# Design review: a minibinder for a predicted Parapedobacter ATPase

The target is a predicted ATPase from Parapedobacter, possibly a single domain of it.

Target sequence: MDVQLNKQAIVVTGGPGMGKTSLIEKLGQLGHTCIQESGRHIIQAELKSEGNRLPWADRQGFAEEMFNRAMADYKQALNNHVLTFFDRGLPDIIGYLVLCELPIPDSICSAAKTHRYHPQVFIAPPWHEIYVTDNERKQSFEEAEATYEVMVNVYTQLDYSLIEIPKMPIDERAEFIIEKCSQKNIRK

Starting binder sequence: MPQLLYQISIAIGEAIRAIRSSPGGGSPESKRIVRELKELLEIVRRLFRRAVRRELRRVLRKN

Co-folded model of the target and the binder:
């Protein structure tokens, strides 16, 4: 079994609505290389091509497309040689399939075991105080909490160590991540 | 099993919000019911965590 390890690939995971997307955007604004998760883009592309690999029509197909994109992003990052922040990783796809109670292909499990990110993974915790949105009906706080629990389990069982991102303003959260990456808690 | 427990947790959360937003949602009886639902939700969350752990252990093949 050939295992690839990219110690410069830093995953940020967690439930939806906990500031993860804004945090990735902030890291990009500060000049860091970031790879955003592709779910919205996949939906838009599939609708334009009149395909049906959508979360509401074919969840398995949607997960496969997320997998294809995540694999391409991982392979591209192997050549970057710079710290790269990933908005979710391959293990998140396994978590999605578990939450949906869908079959988890052996190929996805194998890829998650053999295509490794930095051993320390950042996770955004449930944070009720910031979860208040105009779009609350899209996802409830309970859904976000469940997603968090699944991601803790997936990453832990794949032998990653989770670093919880403190409940702080966005600038301080970004600074926390950067400080952890520089030397004291994440080793190259 | 994890999805069933997940759906139960969502339904409990919806019930809590519906009670709080209803006429009389601030009454002592409504607050008591919400408290009991929150206790049930915590139980369901613990069961959910265990079910997820078991399913992932099976799928990822215990080390």
């Amino acid at each position: 079994m050939d295992v690839q390890l990219n110690k410069q690939a830093i995953v940020v995971t967690g439930g939806p609505g906990m500031g993860k997307t804004s945090l990735i955007e902030k890291l990009g604004q500060l000049g860091h290389t970031c790879i955003q998760e592709s779910g919205r883009h996949i939906i838009q592309a599939e609708l334009k091509s009149e395909g049906n690999r959508l979360p509401w029509a074919d969840r398995q197909g949607f997960a496969e497309e997320m997998f294809n994109r995540a694999m391409a992003d991982y392979k591209q990052a192997l050549n970057n040689h710079v710290l790269t922040f990933f908005d979710r990783g391959l293990p998140d796809i396994i978590g999605y399939l578990v939450l949906c109670e869908l079959p988890i292909p052996d190929s996805i499990c194998s890829a998650a075991k053999t295509h490794r990110y930095h051993p320390q993974v950042f996770i955004a915790p449930p944070w009720h105080e910031i979860y208040v949105t105009d779009n609350e009906r899209k996802q409830s706080f309970e859904e976000a909490e469940a997603t968090y629990e699944v991601m803790v389990n997936v990453y832990t069982q794949l032998d990653y160590s989770l670093i919880e991102i403190p409940k702080m303003p966005i600038d301080e959260r970004a600074e926390f991540i950067i400080e952890k990456c520089s030397q004291k808690n994440i080793r190259k | 099993m994890p999805q069933l427990l997940y759906q139960i947790s969502i339904a409990i959360g919806e019930a809590i919000r519906a009670i709080r937003s209803s006429p009389g949602g601030g009454s002592p009886e409504s607050k008591r019911i919400v408290r009991e639902l929150k206790e049930l939700l915590e139980i369901v969350r613990r069961l959910f965590r265990r079910a997820v752990r078991r399913e992932l252990r099976r799928v990822l093949r215990k080390n």

All structures here are computed, and every binding outcome is inferred from them rather than measured.

## 1. R49W

The first step substitutes tryptophan for R49 in the binder's second helix, where the arginine lies against target E149 and forms a salt bridge with it. In the R49W variant, predicted recognition of the target is far poorer. No reliable bound arrangement emerges, so the new contacts are unknown. Losing the charge pair or adding a bulky ring could be responsible. The starting design is kept.

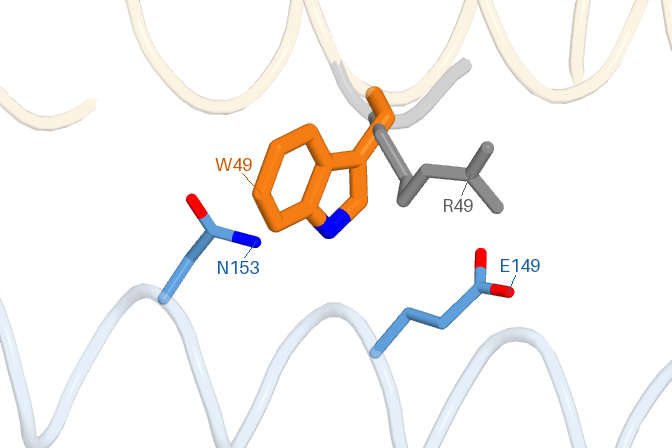
R49W beside target E149 and N153, with the old side chain in gray, the new one in orange and target residues in blue. Only one of the repeated predictions is pictured each time, with dashes for its possible hydrogen bonds; the text counts only contacts that most of the models share.

## 2. Y6K

Y6, in the binder's first helix, touches target L99, E143 and A146 and hydrogen-bonds to E143. Y6K is predicted to strengthen binding, and this becomes the best design so far. The lysine keeps only the A146 contact. Binder Q3 gains a backbone hydrogen bond to target E101, while binder F48 loses touch with target L99. The contacts do not readily explain the gain, though a positive charge may suit the acidic surface around E143.

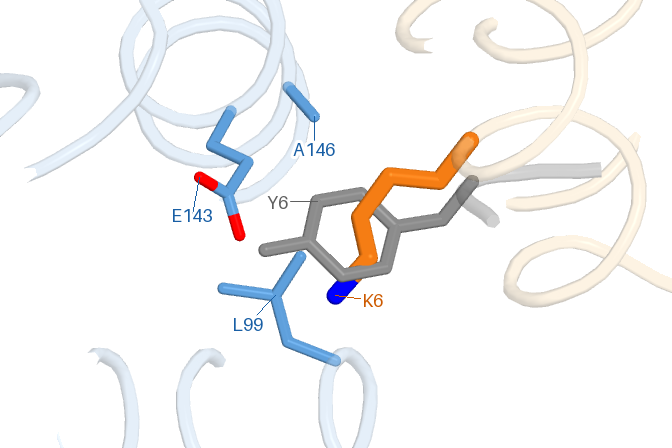
Y6K with target L99, E143 and A146.

## 3. R45F

This step puts phenylalanine in place of binder R45, a second-helix residue salt-bridged to target E145. The binder bearing R45F is expected to engage the target about as tightly as the best design so far does. The ring rests on target E142, E145 and A146, and binder L41 now reaches E142. The added packing plausibly offsets the lost salt bridge. The substitution is not adopted at this step.

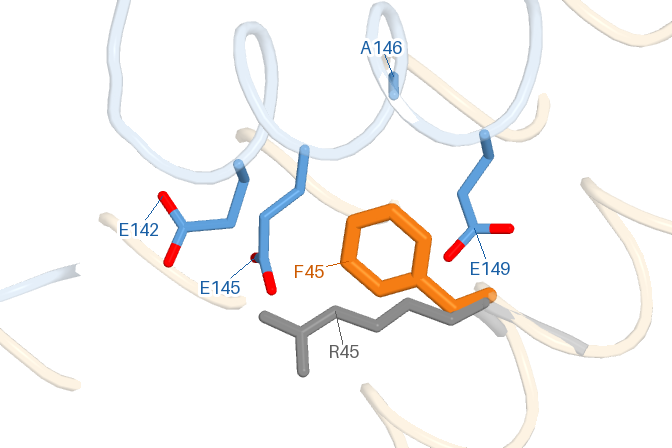
R45F with target E142, E145, A146 and E149.

## 4. Q3A/R61G

The binder is changed by Q3A/R61G. First-helix Q3 touches target E101 and makes a backbone hydrogen bond to it, while R61, in the C-terminal loop, has no consistent partner. The prediction shows no net effect on binding. A3 still touches E101, G61 grazes target K113, and binder K6 gains a hydrogen bond to the backbone of target L99. Neither original side chain appears essential, but the pair is not carried forward.

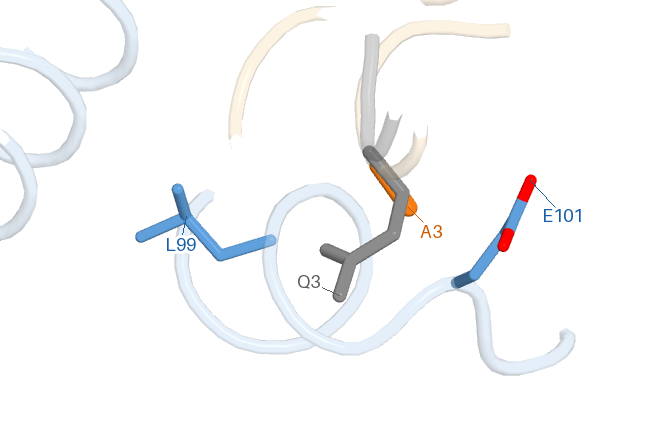
Q3A with target L99 and E101.

## 5. F48I

Isoleucine replaces binder F48, whose ring extends from the second helix onto target A146, E149 and V150. In the F48I variant, modelled recognition of the target is far poorer. I48 holds no lasting contact with the target, probably because its shorter, branched side chain cannot span the gap that the ring fills. F48 stays.

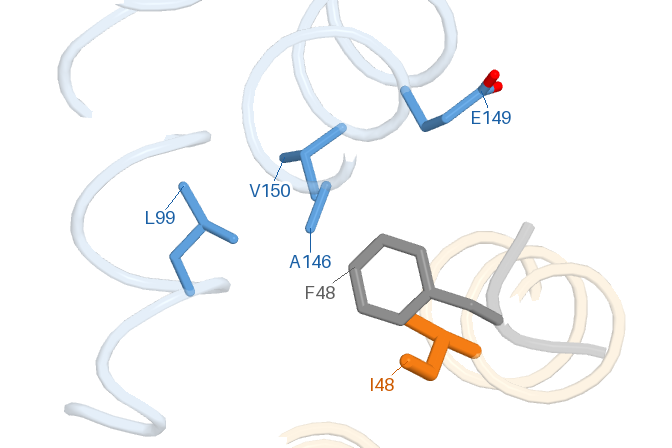
F48I with target L99, A146, E149 and V150.

## 6. L56V/L60F

Two leucines late in the binder's second helix change together. L56 sits against target V98, N153 and V154, while L60 meets target C109, K113 and L158, with a backbone hydrogen bond to K113. L56V/L60F leaves predicted binding essentially unchanged.

V56 gives up V98 and picks up target Q157. F60 gives up C109 and adds target I94, V154 and Q157, while binder N63 gains contact with C109 and a backbone hydrogen bond to K113. The larger residue may compensate for the smaller on this mostly nonpolar patch. Both leucines are retained.

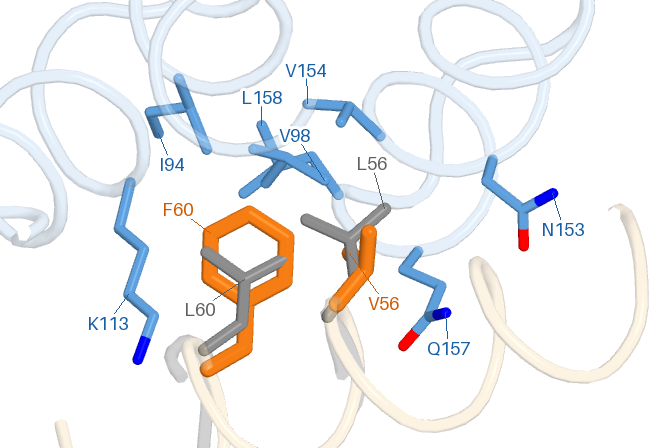
L56V/L60F with target I94, V98, K113, N153, V154, Q157 and L158.

## 7. P2I/Q3V

At the start of the binder's first helix, P2 only brushes target E101, and Q3 meets it through packing and a backbone hydrogen bond. The binder bearing P2I/Q3V is predicted to engage the target more tightly than the best design so far does, and both substitutions are kept.

I2 and V3 each lie against E101 and make a backbone hydrogen bond to it, and V3 also reaches target C100. Removing proline frees a backbone NH, which may help hold this target loop, although neither substitution is tested alone.

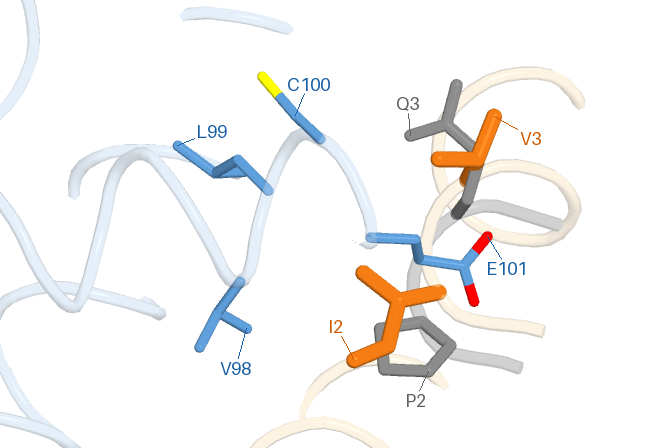
P2I/Q3V with target V98, L99, C100 and E101.

## 8. S9A/R45F

The binder is changed by S9A/R45F. First-helix S9 has marginal contact with target E142, and R45 still pairs with target E145. What follows for computed binding is enhancement, so both are carried forward.

A9 remains at the fringe of E142. F45 again covers target E142, E145 and A146, and binder L41 meets E142. Binder V3 loses its backbone hydrogen bond to target E101, and binder L60 loses a contact with target Q157. Alanine's preference for helices may support the new packing. However, R45F was neutral on an earlier design and S9A is never tried alone, so the credit belongs to the pair.

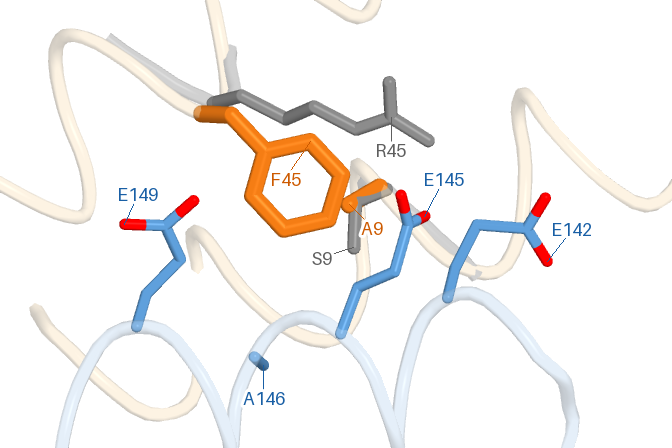
S9A/R45F with target E142, E145, A146 and E149.

## 9. F48Q

Glutamine takes the place of binder F48, which still lies across target A146, E149 and V150. In the F48Q variant, recognition of the target is predicted to be much poorer. Q48 touches only A146, and binder V3 regains its backbone hydrogen bond to target E101. A flexible polar amide seems a poor replacement for the ring's broad nonpolar face, and it is dropped.

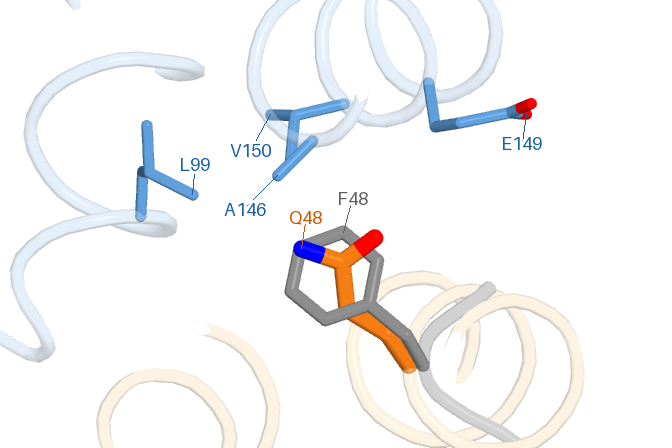
F48Q with target L99, A146, E149 and V150.

## 10. V59A/R61Q

Near the end of the binder's second helix, V59 leans on target I104, while loop residue R61 skims target K113. V59A/R61Q leaves modelled binding about where it was. A59 makes only faint contact with target I104 and C109, Q61 has no consistent partner, and the backbone bond from binder V3 to target E101 returns. The valine's packing therefore appears to contribute little. The best design so far stands.

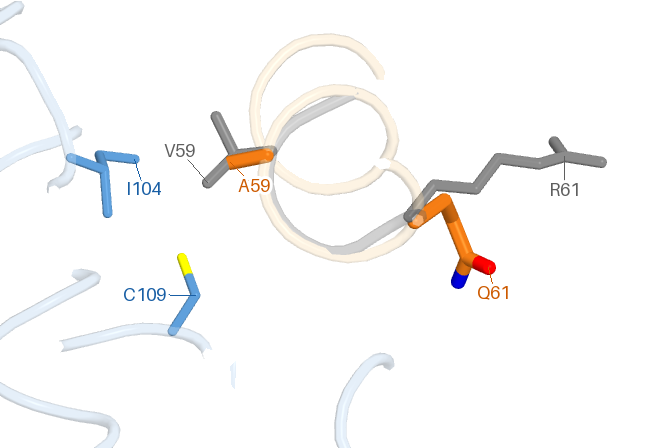
V59A/R61Q with target I104 and C109.

## 11. R57N/L60G

Binder R57, in the second helix, makes a backbone hydrogen bond to target Q157. Binder L60 nestles among target C109, K113 and L158, with its own backbone bond to K113. The binder bearing R57N/L60G is expected to engage the target less tightly than the best design so far does.

N57 hydrogen-bonds to Q157, but G60 hardly reaches K113. Binder R53 loses its backbone bond to Q157, and binder L56 leaves target V98. Glycine removes packing and tends to loosen helices, a likely cause, though R57N may contribute. Neither is kept.

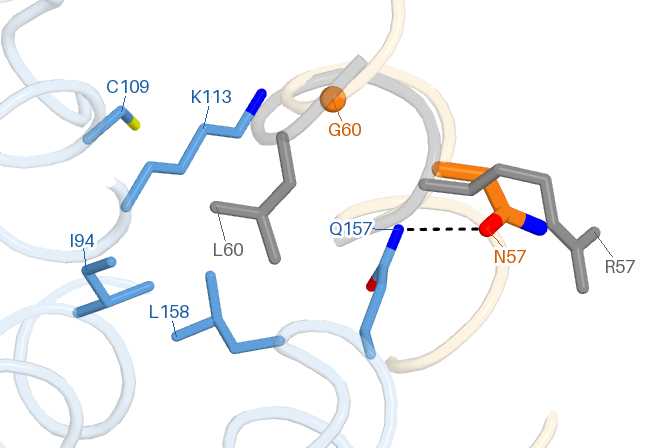
R57N/L60G with target I94, C109, K113, Q157 and L158.

## 12. F45H

The binder is changed by F45H, which replaces the ring resting on target E142, E145 and A146. The predicted consequence is impaired binding. H45 only grazes E145, although binder V3 recovers its backbone bond to target E101. The smaller, more polar ring probably covers the alanine and the glutamates' aliphatic stems less well. F45 is retained.

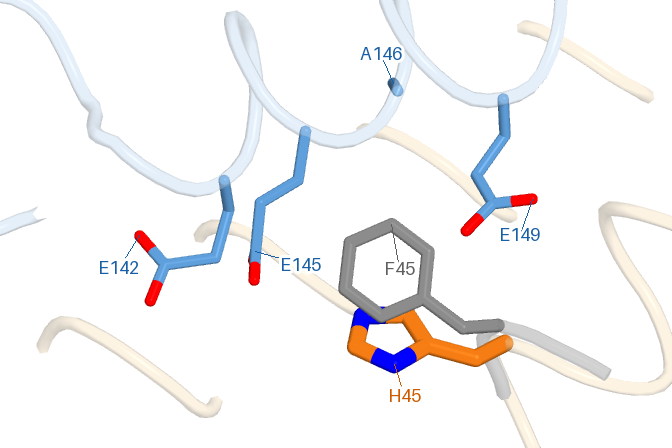
F45H with target E142, E145, A146 and E149.

## 13. A9E

Glutamate is substituted for binder A9, which lies just within reach of target E142. In the A9E variant, computed recognition of the target is poorer.

E9 lightly touches target E142 and A146, while binder L41 and F45 both lose E142. New hydrogen bonds, from the backbone of binder V3 to target E101 and from binder K6 to the backbone of target L99, do not compensate. Repulsion between the glutamates may disturb the packing around E142. A9 stays.

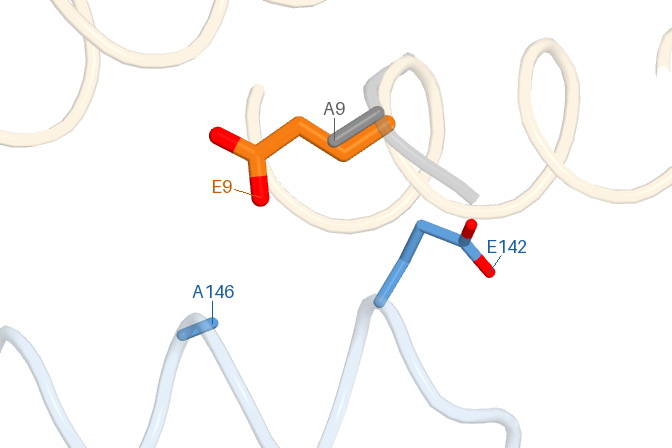
A9E with target E142 and A146.

## 14. I2R/L56Y

Binder I2 holds target E101 through packing and a backbone hydrogen bond, and binder L56 contacts target V98, N153 and V154. I2R/L56Y is predicted to weaken binding greatly, and is set aside.

Both new residues keep the old contacts. R2 adds packing against V98 and a hydrogen bond to its backbone. Y56 adds target I94 and Q157 and a hydrogen bond to the backbone of target V150. Elsewhere on the binder, V3 regains its E101 bond and E55 meets V98, but V52 leaves V98, and R53 and R57 lose their backbone bonds to Q157. Tyrosine may wedge the second helix out of position, though R2 could share the blame.

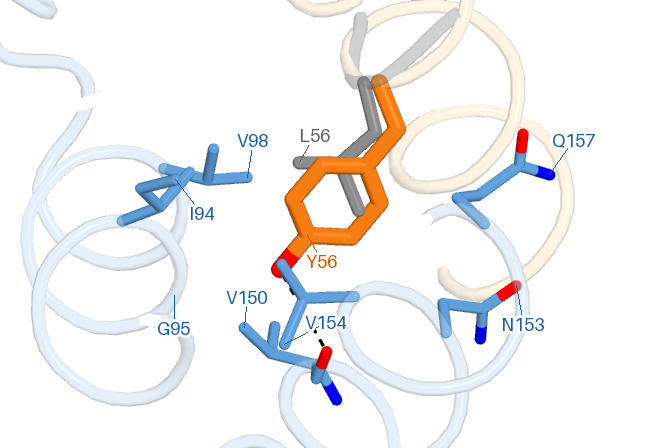
L56Y with target I94, G95, V98, V150, N153, V154 and Q157.

## 15. V3A/F48R

This step changes binder V3, which touches target E101, and binder F48, which covers target A146, E149 and V150. The binder bearing V3A/F48R is modelled as engaging the target far less tightly than the best design so far does.

A3 keeps E101 and adds a backbone hydrogen bond to it, but R48 retains only A146. Binder K6 loses A146 and a salt bridge it has by now formed with target E143, and binder R17 loses its salt bridge to target E142. Given steps 5 and 9, removal of the ring is the likelier cause. Neither substitution is adopted.

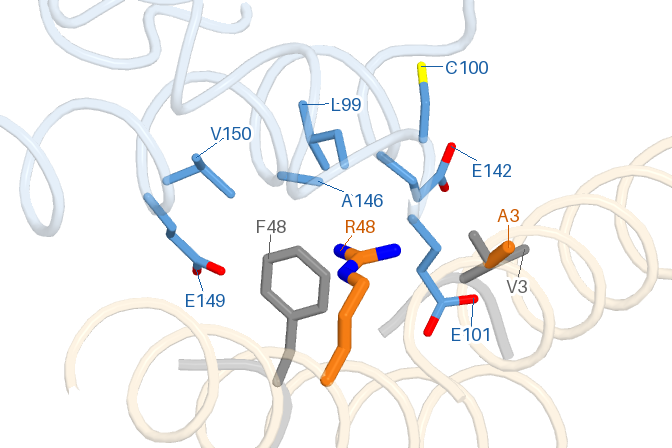
V3A/F48R with target L99, C100, E101, E142, A146, E149 and V150.

## 16. F45I/R57E

The binder is changed by F45I/R57E, where F45 covers target E142, E145 and A146 and R57 makes a backbone hydrogen bond to target Q157. What follows for predicted binding is impairment.

I45 touches only target E149, E57 preserves the backbone bond, and binder V3 regains its bond to target E101. Lost ring packing would fit step 12, but the charge reversal at position 57 cannot be excluded. The pair is not kept.

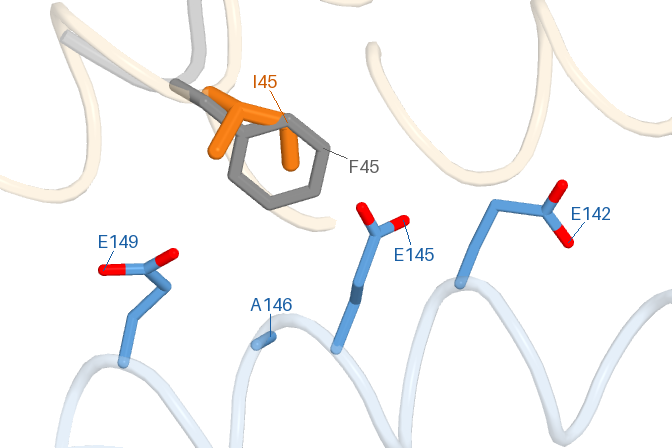
F45I with target E142, E145, A146 and E149.

## The resulting design and what the target wants

The best design overall comes from step 8 and carries P2I/Q3V/Y6K/S9A/R45F. It is predicted to bind far better than the starting design, with a confidently modelled interface.

Final binder sequence: MIVLLKQIAIAIGEAIRAIRSSPGGGSPESKRIVRELKELLEIVFRLFRRAVRRELRRVLRKN

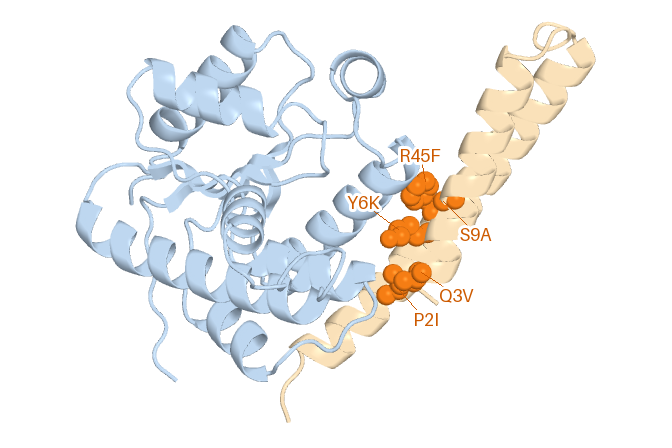
The whole final complex, with the target in pale blue, the binder in pale orange and side chains that differ from the start as orange spheres.

The predictions favor phenylalanine at binder positions 45 and 48, laid along the target helix from E142 to V150. F48 is the clearest requirement, since variants with isoleucine, glutamine or arginine there all fare far worse. At position 45, arginine matches phenylalanine on an earlier design, whereas the histidine and isoleucine variants fall behind.

Around these rings, the predictions favor positive binder residues, with K6 and R17 pairing with target E143 and E142, and a small uncharged residue rather than glutamate at position 9. Tryptophan at binder position 49 is best avoided, although R49 is not among the final design's main contacts.

Toward the binder's N-terminus, the favored arrangement is nonpolar I2 and V3 against target E101, with backbone hydrogen bonds from binder M1 and I2. Toward the C-terminus, it is hydrophobic binder V52, L56 and L60 on the patch around target V98, V154 and L158, with the backbone of binder R53 and R57 bonded to target Q157. Binder positions 59 and 61 tolerate the changes tried, as do 56 and 60 with L56V/L60F. The predictions argue against tyrosine at 56 and glycine at 60, though each is seen only alongside another substitution.